A tryptophan on a helix, flanked by hydrophobic side chains and a run of acidic ones, marks this binding site on the DinI-like protein Z3305/ECs2939 from prophage CP-933V of Escherichia coli O157:H7. The binder is an antibody Fv.

Target sequence: MRVEICIAKEKITKMPNGAVDALKEELTRRISKRYDDVEVIVKATSNDGLSVTRTADKDSAKTFVQETLKDTWESADEWFVR

Starting Fv: VH: EVQLVQSGAEVKKPGSSVKVSCKASGYTDVAPDASWVRQAPGQGLEWMGEIASINSQAYYAQKFQGRVTITADESTSTAYMELSSLRSEDTAVYYCARINHFSRNRSYYWGQGTLVTVSS VL: NFMLTQPHSVSESPGKTVTISCTRSSGSIGSSPVQWYQQRPGSAPTTVIYRNNRRPSGVPDRFSGSIDSSSNSASLTISGLKTEDEADYYCQSYDKELREKVFGGGTKLTVL

Folding the sequences together gives this model.
């Protein structure tokens, strides 16, 4: 499974140092509980975006990844040390 | 310090729409999520919806699906809630709440509230 | 599809300890984090507990939260009760199936 997460540049520049890398690692860990061969890519872009490829059921996988991203974001104090 | 300042009180007629703003001022590390909660006179808190800052995706309570729109403008640090087809039972104080998930002790901010009165 | 049930009111004397319960009707209380909000009359709510048992910056340590799987409930405990703690208190959790935040009905705390 390949997950590509695009974060708008104006948000990424406001994130603490190391937070983007920590987010990528934590997402990989959580998504890997349900999917095999998980690759998570986080990019700074003009607009937010999410794509999920290299999986048989893209709609279910995309829903799961969106929920996981939201849960991971909201629990930053569990996985990110400033 | 971060402050949330909401737009002023409004008096609306049934069938109209209202758009409440919530501007974050002061220094912020990351654009926080924006949730909208209302409270009718003498009643409890009711969640209406939110916009997640990470993906700009809005989530709505089923009760308000089709009548509520929640948006954010990153350049002005302002979130918006628009409620259409207003009825008298929509008379309430509307609160925005914003959360910075990356603060050491997780900063929680609430706006002062916006009274919306719907009268026939 | 669950509800959070709180007592309508509780009261206790200054200096004592009070506990406000929040019981989940279906599914596990532990499946989603519980928040607690304080609202004084005429004021906006403030957050006193997040993610079951954590305090935001500026909240006194006499406020504590817990969950109990056996009763399927969350609890807000206020020790060393002060007259300024007189307020309405709301619990809140998240319904993962509906993608909705759910509030309890609220509890009026009276400090006598």
């Amino acid at each position: 499974m390949r997950v590509e997460i695009c974060i708008a540049k104006e948000k990424i520049t406001k994130m603490p140092n190391g937070a983007v890398d920590a987010l990528k690692e934590e997402l990989t860990r959580r998504i890997s509980k349900r999917y095999d061969d998980v690759e998570v890519i986080v990019k700074a872009t003009s607009n937010d975006g999410l794509s999920v490829t290299r999986t048989a059921d893209k709609d279910s996988a995309k829903t799961f990844v969106q929920e996981t991203l939201k849960d991971t974001w909201e629990s930053a104090d569990e996985w990110f040390v400033r | 310090e971060v402050q949330l300042v909401q737009s002023g009180a409004e008096v609306k007629k049934p069938g109209s729409s209202v758009k409440v703003s919530c501007k974050a001022s002061g220094y912020t590390d990351v654009a926080p999520d924006a949730s909208w909660v209302r409270q009718a006179p003498g009643q409890g808190l009711e969640w209406m919806g939110e916009i997640a800052s990470i993906n700009s995706q809005a989530y709505y309570a089923q009760k308000f699906q089709g009548r509520v729109t929640i948006t954010a403008d990153e350049s002005t640090s302002t979130a918006y809630m628009e409620l259409s087809s207003l009825r008298s039972e929509d008379t309430a104080v509307y609160y925005c709440a914003r959360i910075n998930h990356f603060s050491r002790n997780r900063s929680y901010y609430w706006g002062q509230g916006t009274l919306v009165t719907v009268s026939s | 599809n669950f509800m959070l049930t709180q007592p309508h009111s509780v009261s206790e004397s200054p200096g004592k300890t009070v506990t406000i319960s929040c019981t989940r009707s279906s599914g596990s209380i532990g499946s989603s984090p519980v928040q607690w909000y304080q609202q004084r009359p005429g004021s906006a709510p403030t957050t006193v507990i997040y993610r079951n048992n954590r305090r935001p910056s500026g909240v006194p340590d006499r406020f504590s939260g817990s969950i109990d799987s056996s009763s399927n409930s969350a609890s807000l405990t206020i020790s060393g009760l002060k007259t300024e703690d007189e307020a309405d208190y709301y619990c809140q959790s998240y319904d993962k199936e509906l993608r909705e935040k759910v509030f309890g009905g609220g509890t009026k705390l009276t400090v006598l």

Every structure and outcome here is a computed view of the interface, not a lab measurement. Binder residues are marked HC (heavy chain) or LC (light chain) and numbered sequentially along each chain. Unmarked residues, like that tryptophan, W73, belong to the target. Each design builds on the current lead, and its mutations are kept only if it does better.

In CDR-H2, HC E50 forms a salt bridge with K70 but sits near the like-charged E74. Where does HC E50H stand against the starting Fv?

Prediction: Level with it. Histidine only grazes E74, so losing an attraction and a repulsion together may cancel out.

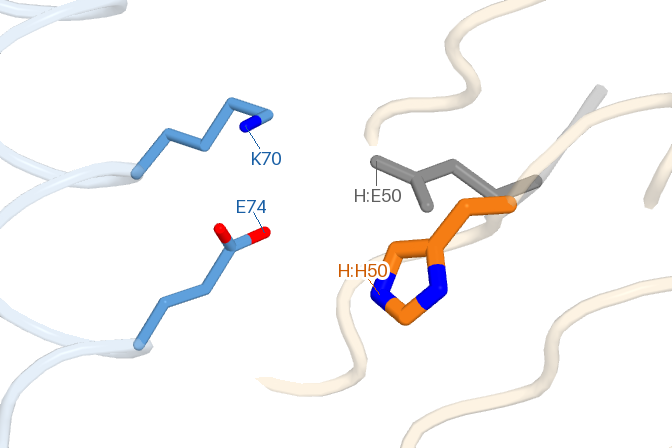
HC E50H near K70 and E74, with the old side chain gray, the new one orange and target residues blue. Here and below, any dashes link polar atoms that lie close in one sampled model; the description keeps to bonds found in a majority of the models.

HC S53 hydrogen-bonds to K11 and W73, and framework residue LC Y50 to D77. Might HC S53E with LC Y50R bind more poorly?

Prediction: No, binding should be similar. Glutamate preserves both bonds, while arginine pairs with D77 and reaches the E74 backbone, apparently an even trade.

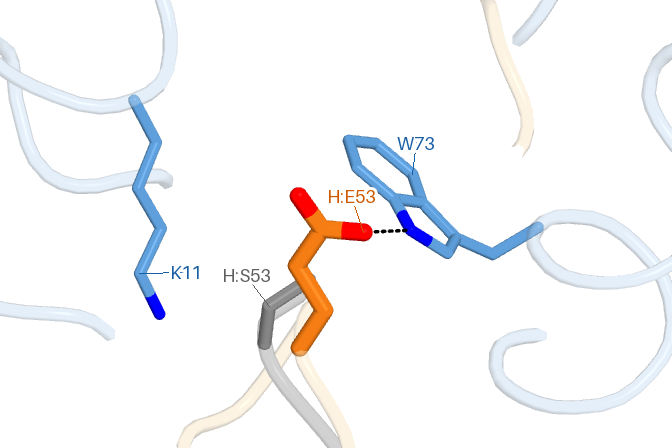
HC S53E with K11 and W73.

In CDR-L2, LC R51 forms salt bridges with D77 and E78. Is LC R51H better, worse or the same?

Prediction: The same. Histidine rests against E78 and hydrogen-bonds to it, suggesting that a full charge is optional here.

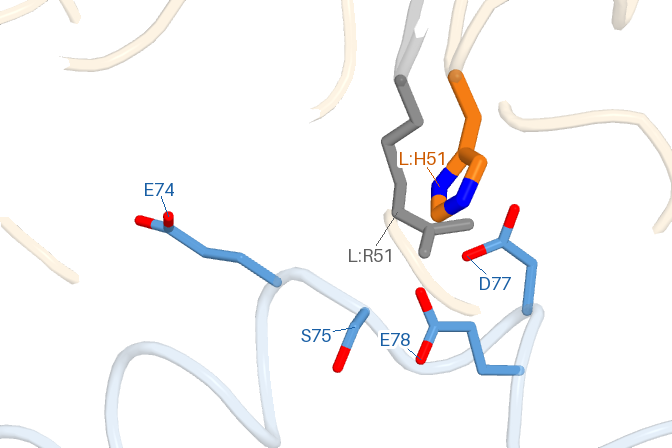
LC R51H with D77 and E78.

LC R54 pairs with D77, and LC R99, in CDR-L3, with E67. Is LC R54K plus LC R99N likely to gain or lose affinity?

Prediction: Probably neither. Lysine maintains the D77 bridge, while asparagine finds no lasting partner.

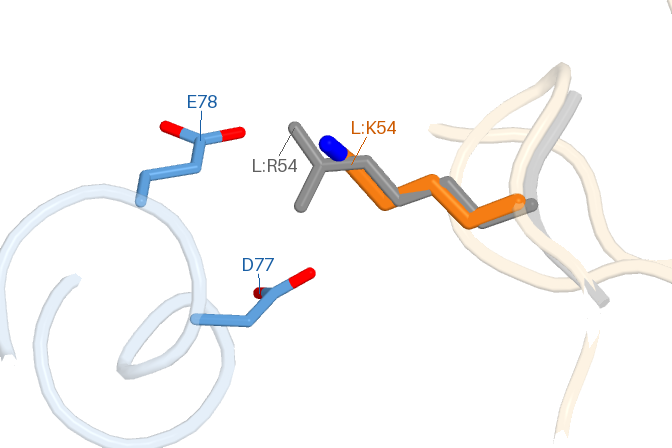
LC R54K with D77 and E78.

In CDR-H3, HC F102 nestles among P16, A19, W73, A76, W79 and F80. Does HC F102L hold the target as well?

Prediction: Yes, and even better, making it the current lead. Leucine packs against only P16 and W73, while LC K101 gains a salt bridge to E74. A smaller side chain may let the Fv settle more comfortably, though the contacts don't clearly explain the gain.

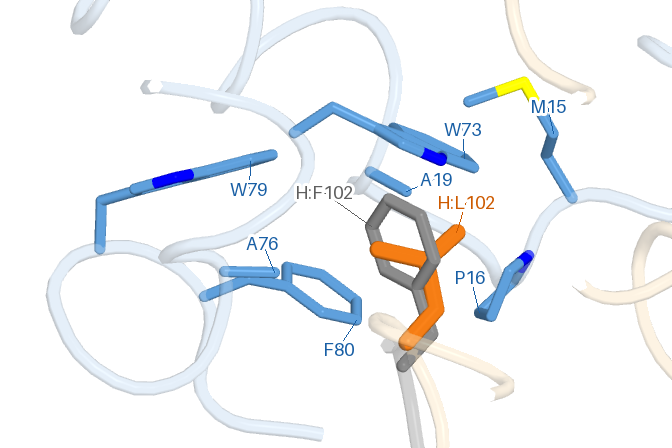
HC F102L with P16, A19, W73, W79 and F80.

Further along that loop, HC R106 bonds to the E74 backbone and pairs with D77. Where does HC R106Y stand against the current lead?

Prediction: Level with it. Tyrosine makes no consistent contact, but the light chain's arginines may already satisfy D77.

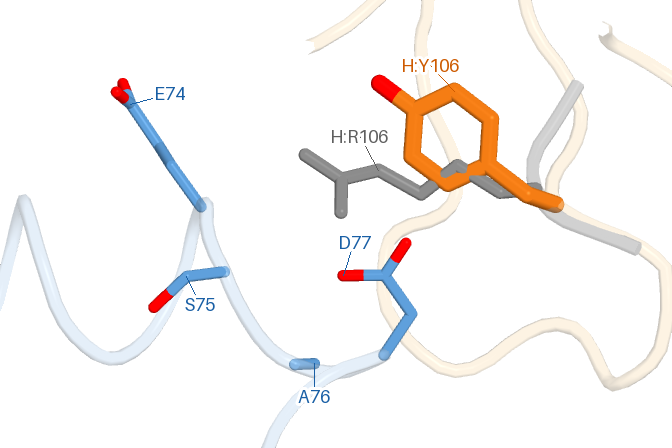
HC R106Y with E74 and D77.

LC R99 still forms its salt bridge with E67. Might LC R99N alone bind more poorly?

Prediction: No, binding should be similar. Asparagine lets go of the target, so that bridge seems dispensable.

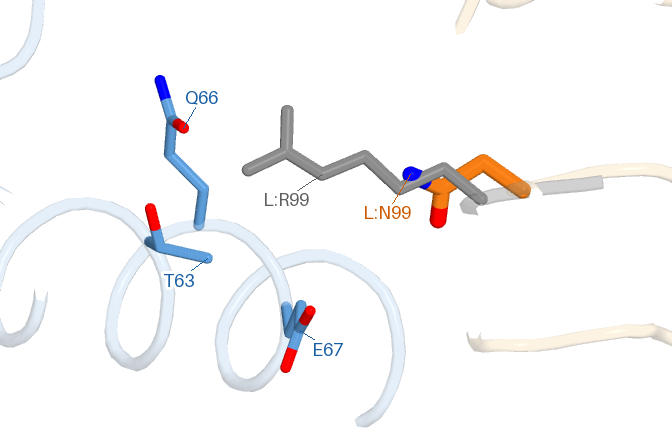
LC R99N with T63, Q66 and E67.

HC I54 lies against I7, L69 and W73, while HC E50 pairs with K70. Is HC E50Q with HC I54Y better, worse or the same?

Prediction: Far worse. The Fv can no longer be placed reliably on the target. Tyrosine may be too bulky for the isoleucine's hydrophobic niche, although neither mutation is tested alone.

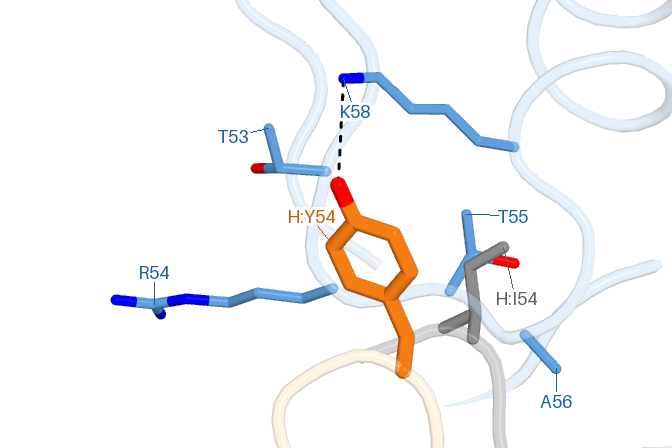
HC I54Y with target residues T53, R54 and K58, the current lead overlaid on the new pose.

Next to that same isoleucine, HC S53 bonds through its backbone to K11. Is HC S53K plus HC I54R likely to gain or lose affinity?

Prediction: Likely to lose a great deal. The Fv docks differently, with lysine just brushing E74 and arginine unengaged. A charge facing the hydrophobic patch is a plausible cause, but either mutation could contribute.

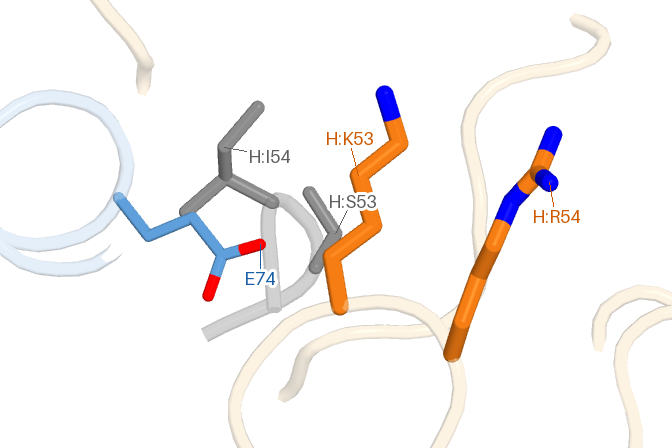
HC S53K and HC I54R with E74, the current lead overlaid on the new pose.

HC S56 hydrogen-bonds to K11 and D48, and LC Y50 to D77. Does HC S56Y with LC Y50K hold on as well?

Prediction: No, it holds less well. Lysine pairs with D77, but the new tyrosine merely leans on K11, and HC I54 loses I7. Since an earlier design tolerates a positive charge at LC 50, the lost serine bonds are the likelier cause.

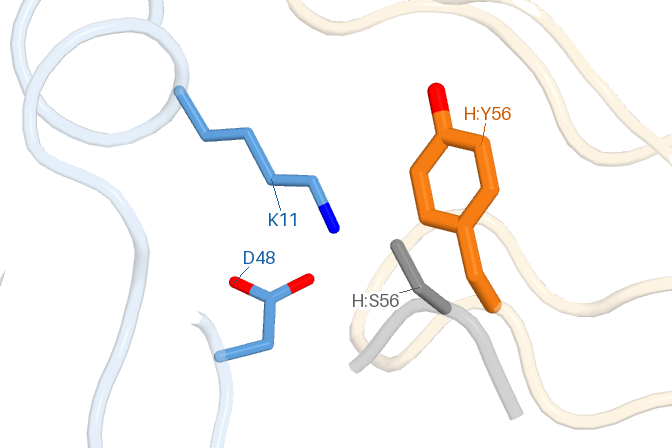
HC S56Y with K11 and D48.

In CDR-H1, HC D29 skims K14 and R82, while HC H101 in CDR-H3 rests on W73 and E74. Where does HC D29P with HC H101R stand?

Prediction: Level with the current lead. Proline stays peripheral, and arginine packs much as histidine does.

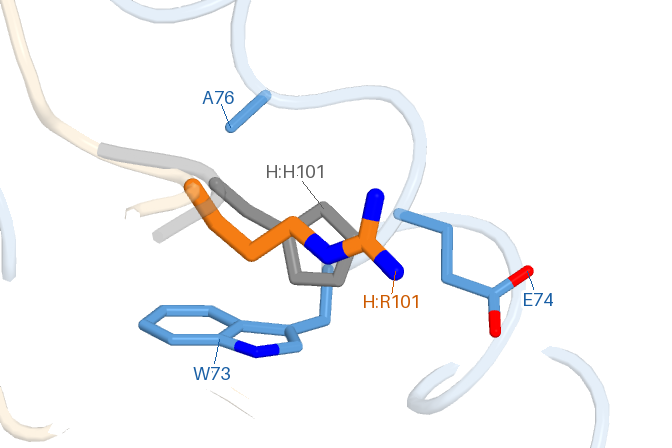
HC H101R with W73, E74 and A76.

In CDR-L3, LC Y94 hydrogen-bonds to E67 and lies against both E67 and K70. Might LC Y94E, combined with HC H101R over W73 and E74, bind more poorly?

Prediction: No, it should bind better, and both mutations are kept. Glutamate forms a salt bridge with K70, and arginine now forms one with E74. Together these may outweigh the glutamate's closeness to the acidic D71 and E74.

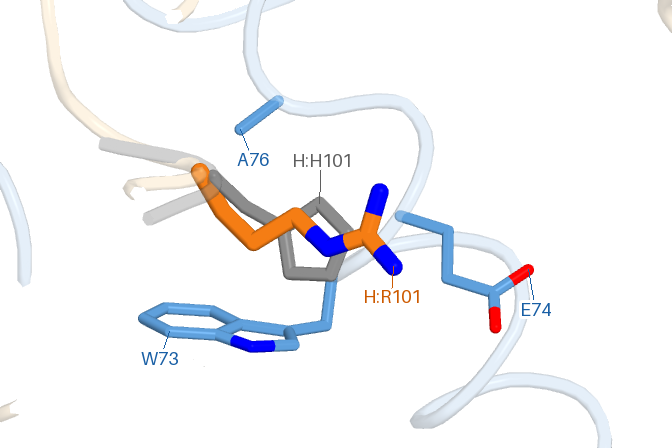
HC H101R beside W73, E74 and A76.

Back in CDR-H2, HC A52 scarcely reaches W73, and HC N55 touches L69. Is HC A52L with HC N55L better, worse or the same?

Prediction: Better, so this becomes the current lead. HC L52 fits against K70, W73 and E74, and HC L55 against I5, D48 and L69. The pair probably buries more nonpolar surface, though their separate shares are unknown.

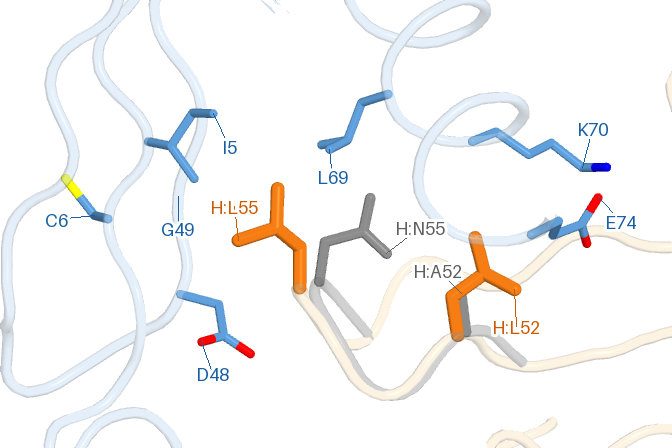
HC A52L and HC N55L with I5, D48, L69, K70 and E74.

HC D29 now forms a salt bridge with R82. Is HC D29K likely to gain or lose affinity?

Prediction: Probably neither. Lysine gives up the bridge and only brushes K14, suggesting this edge position contributes little.

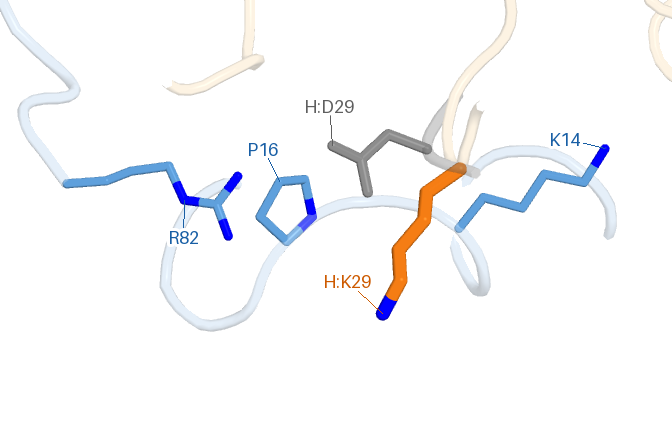
HC D29K with K14, P16 and R82.

LC R51 now touches S75 as well as pairing with D77 and E78. Does LC R51H hold on as well in this setting?

Prediction: Yes, just as well. Histidine hydrogen-bonds to both acids, which seems an adequate substitute.

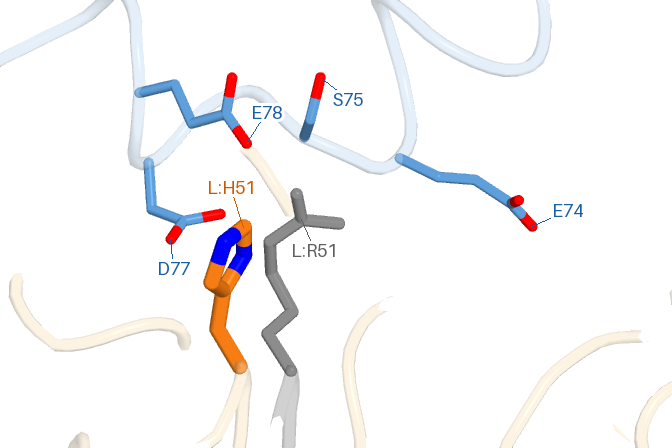
LC R51H with S75, D77 and E78.

HC R106 lies along D77 and forms a salt bridge with it. Where does HC R106K stand?

Prediction: Level with the current lead. Lysine keeps the packing without the bridge, again suggesting that this charge pair is optional.

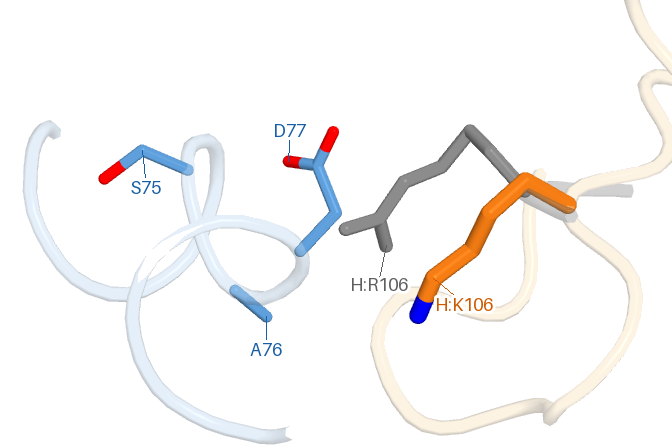
HC R106K with S75, A76 and D77.

HC L55 contacts I5, D48 and L69, while HC R101 covers W73 and pairs with E74. Might HC L55F with HC R101K bind more poorly?

Prediction: No, binding should be similar. Phenylalanine reaches I5, I7, L23, L69 and W73, and lysine retains the E74 bridge. CDR-H3 loses some packing, perhaps offsetting the ring's wider reach.

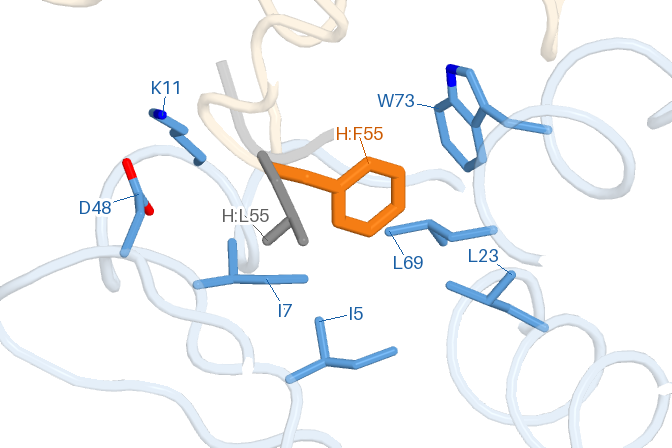
HC L55F with I5, I7, L23, L69 and W73.

LC R99 remains paired with E67. Is LC R99Y better, worse or the same?

Prediction: The same. Tyrosine hydrogen-bonds to E67 and lies against E67 and K70, apparently a fair exchange for the salt bridge.

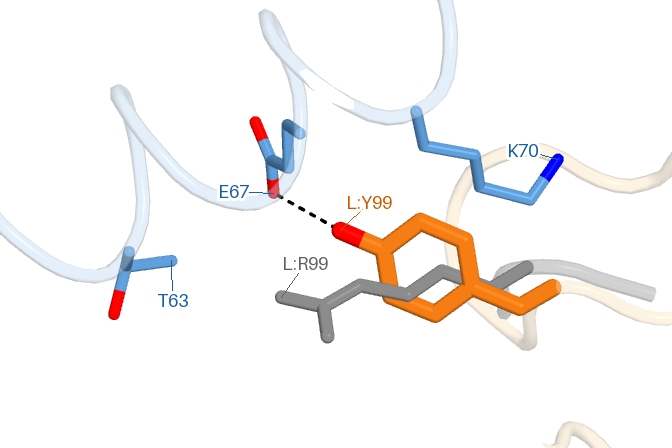
LC R99Y with T63, E67 and K70.

Starting from that same arginine on E67, is LC R99N likely to gain or lose affinity in the current lead?

Prediction: Likely to gain slightly, and the mutation is kept. Asparagine now rests against K70, a contact it lacks in earlier designs. The nearby LC Y94E may have changed its surroundings, but that link is untested.

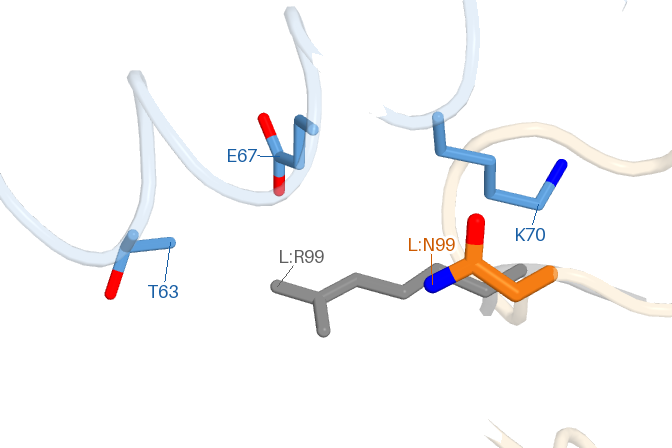
LC R99N with T63, E67 and K70.

That design is the best overall, carrying HC A52L, HC N55L, HC H101R, HC F102L, LC Y94E and LC R99N. Its interface is modelled with confidence, and it is predicted to bind far better than the starting Fv.

Final Fv: VH: EVQLVQSGAEVKKPGSSVKVSCKASGYTDVAPDASWVRQAPGQGLEWMGEILSILSQAYYAQKFQGRVTITADESTSTAYMELSSLRSEDTAVYYCARINRLSRNRSYYWGQGTLVTVSS VL: NFMLTQPHSVSESPGKTVTISCTRSSGSIGSSPVQWYQQRPGSAPTTVIYRNNRRPSGVPDRFSGSIDSSSNSASLTISGLKTEDEADYYCQSEDKELNEKVFGGGTKLTVL

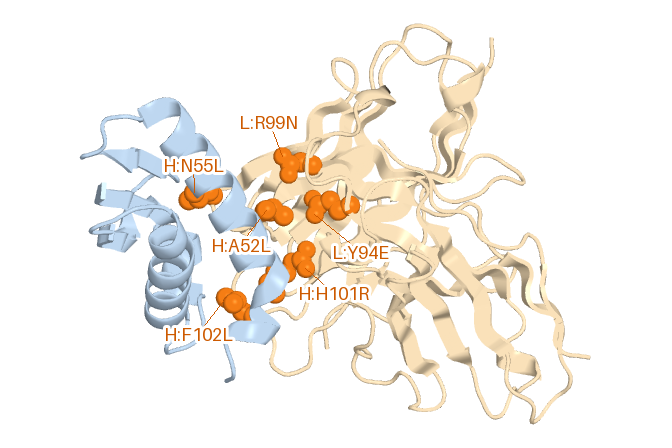
The final complex, with the target pale blue, the binder pale orange and side chains that differ from the start as orange spheres.

So what does this target want? The predictions favor hydrophobic side chains around W73 and the neighboring I5, I7 and L69: leucine at HC 52, isoleucine at HC 54, and leucine or possibly phenylalanine at HC 55. At HC 102, leucine is preferred over phenylalanine despite touching less of the target. Around that core, they favor complementary charges, with a basic HC 101 facing E74 together with an acidic LC 94 facing K70, and a small hydrogen-bonding residue at HC 56.

The rim is more forgiving. HC 29, HC 106 and LC 51 can each give up salt bridges at no predicted cost, and asparagine at LC 99 helps slightly, but only alongside the other retained mutations. The changes to avoid, each seen only in a paired design, are a bulky aromatic or a charge at HC 54, lysine at HC 53, and a large ring in place of HC S56.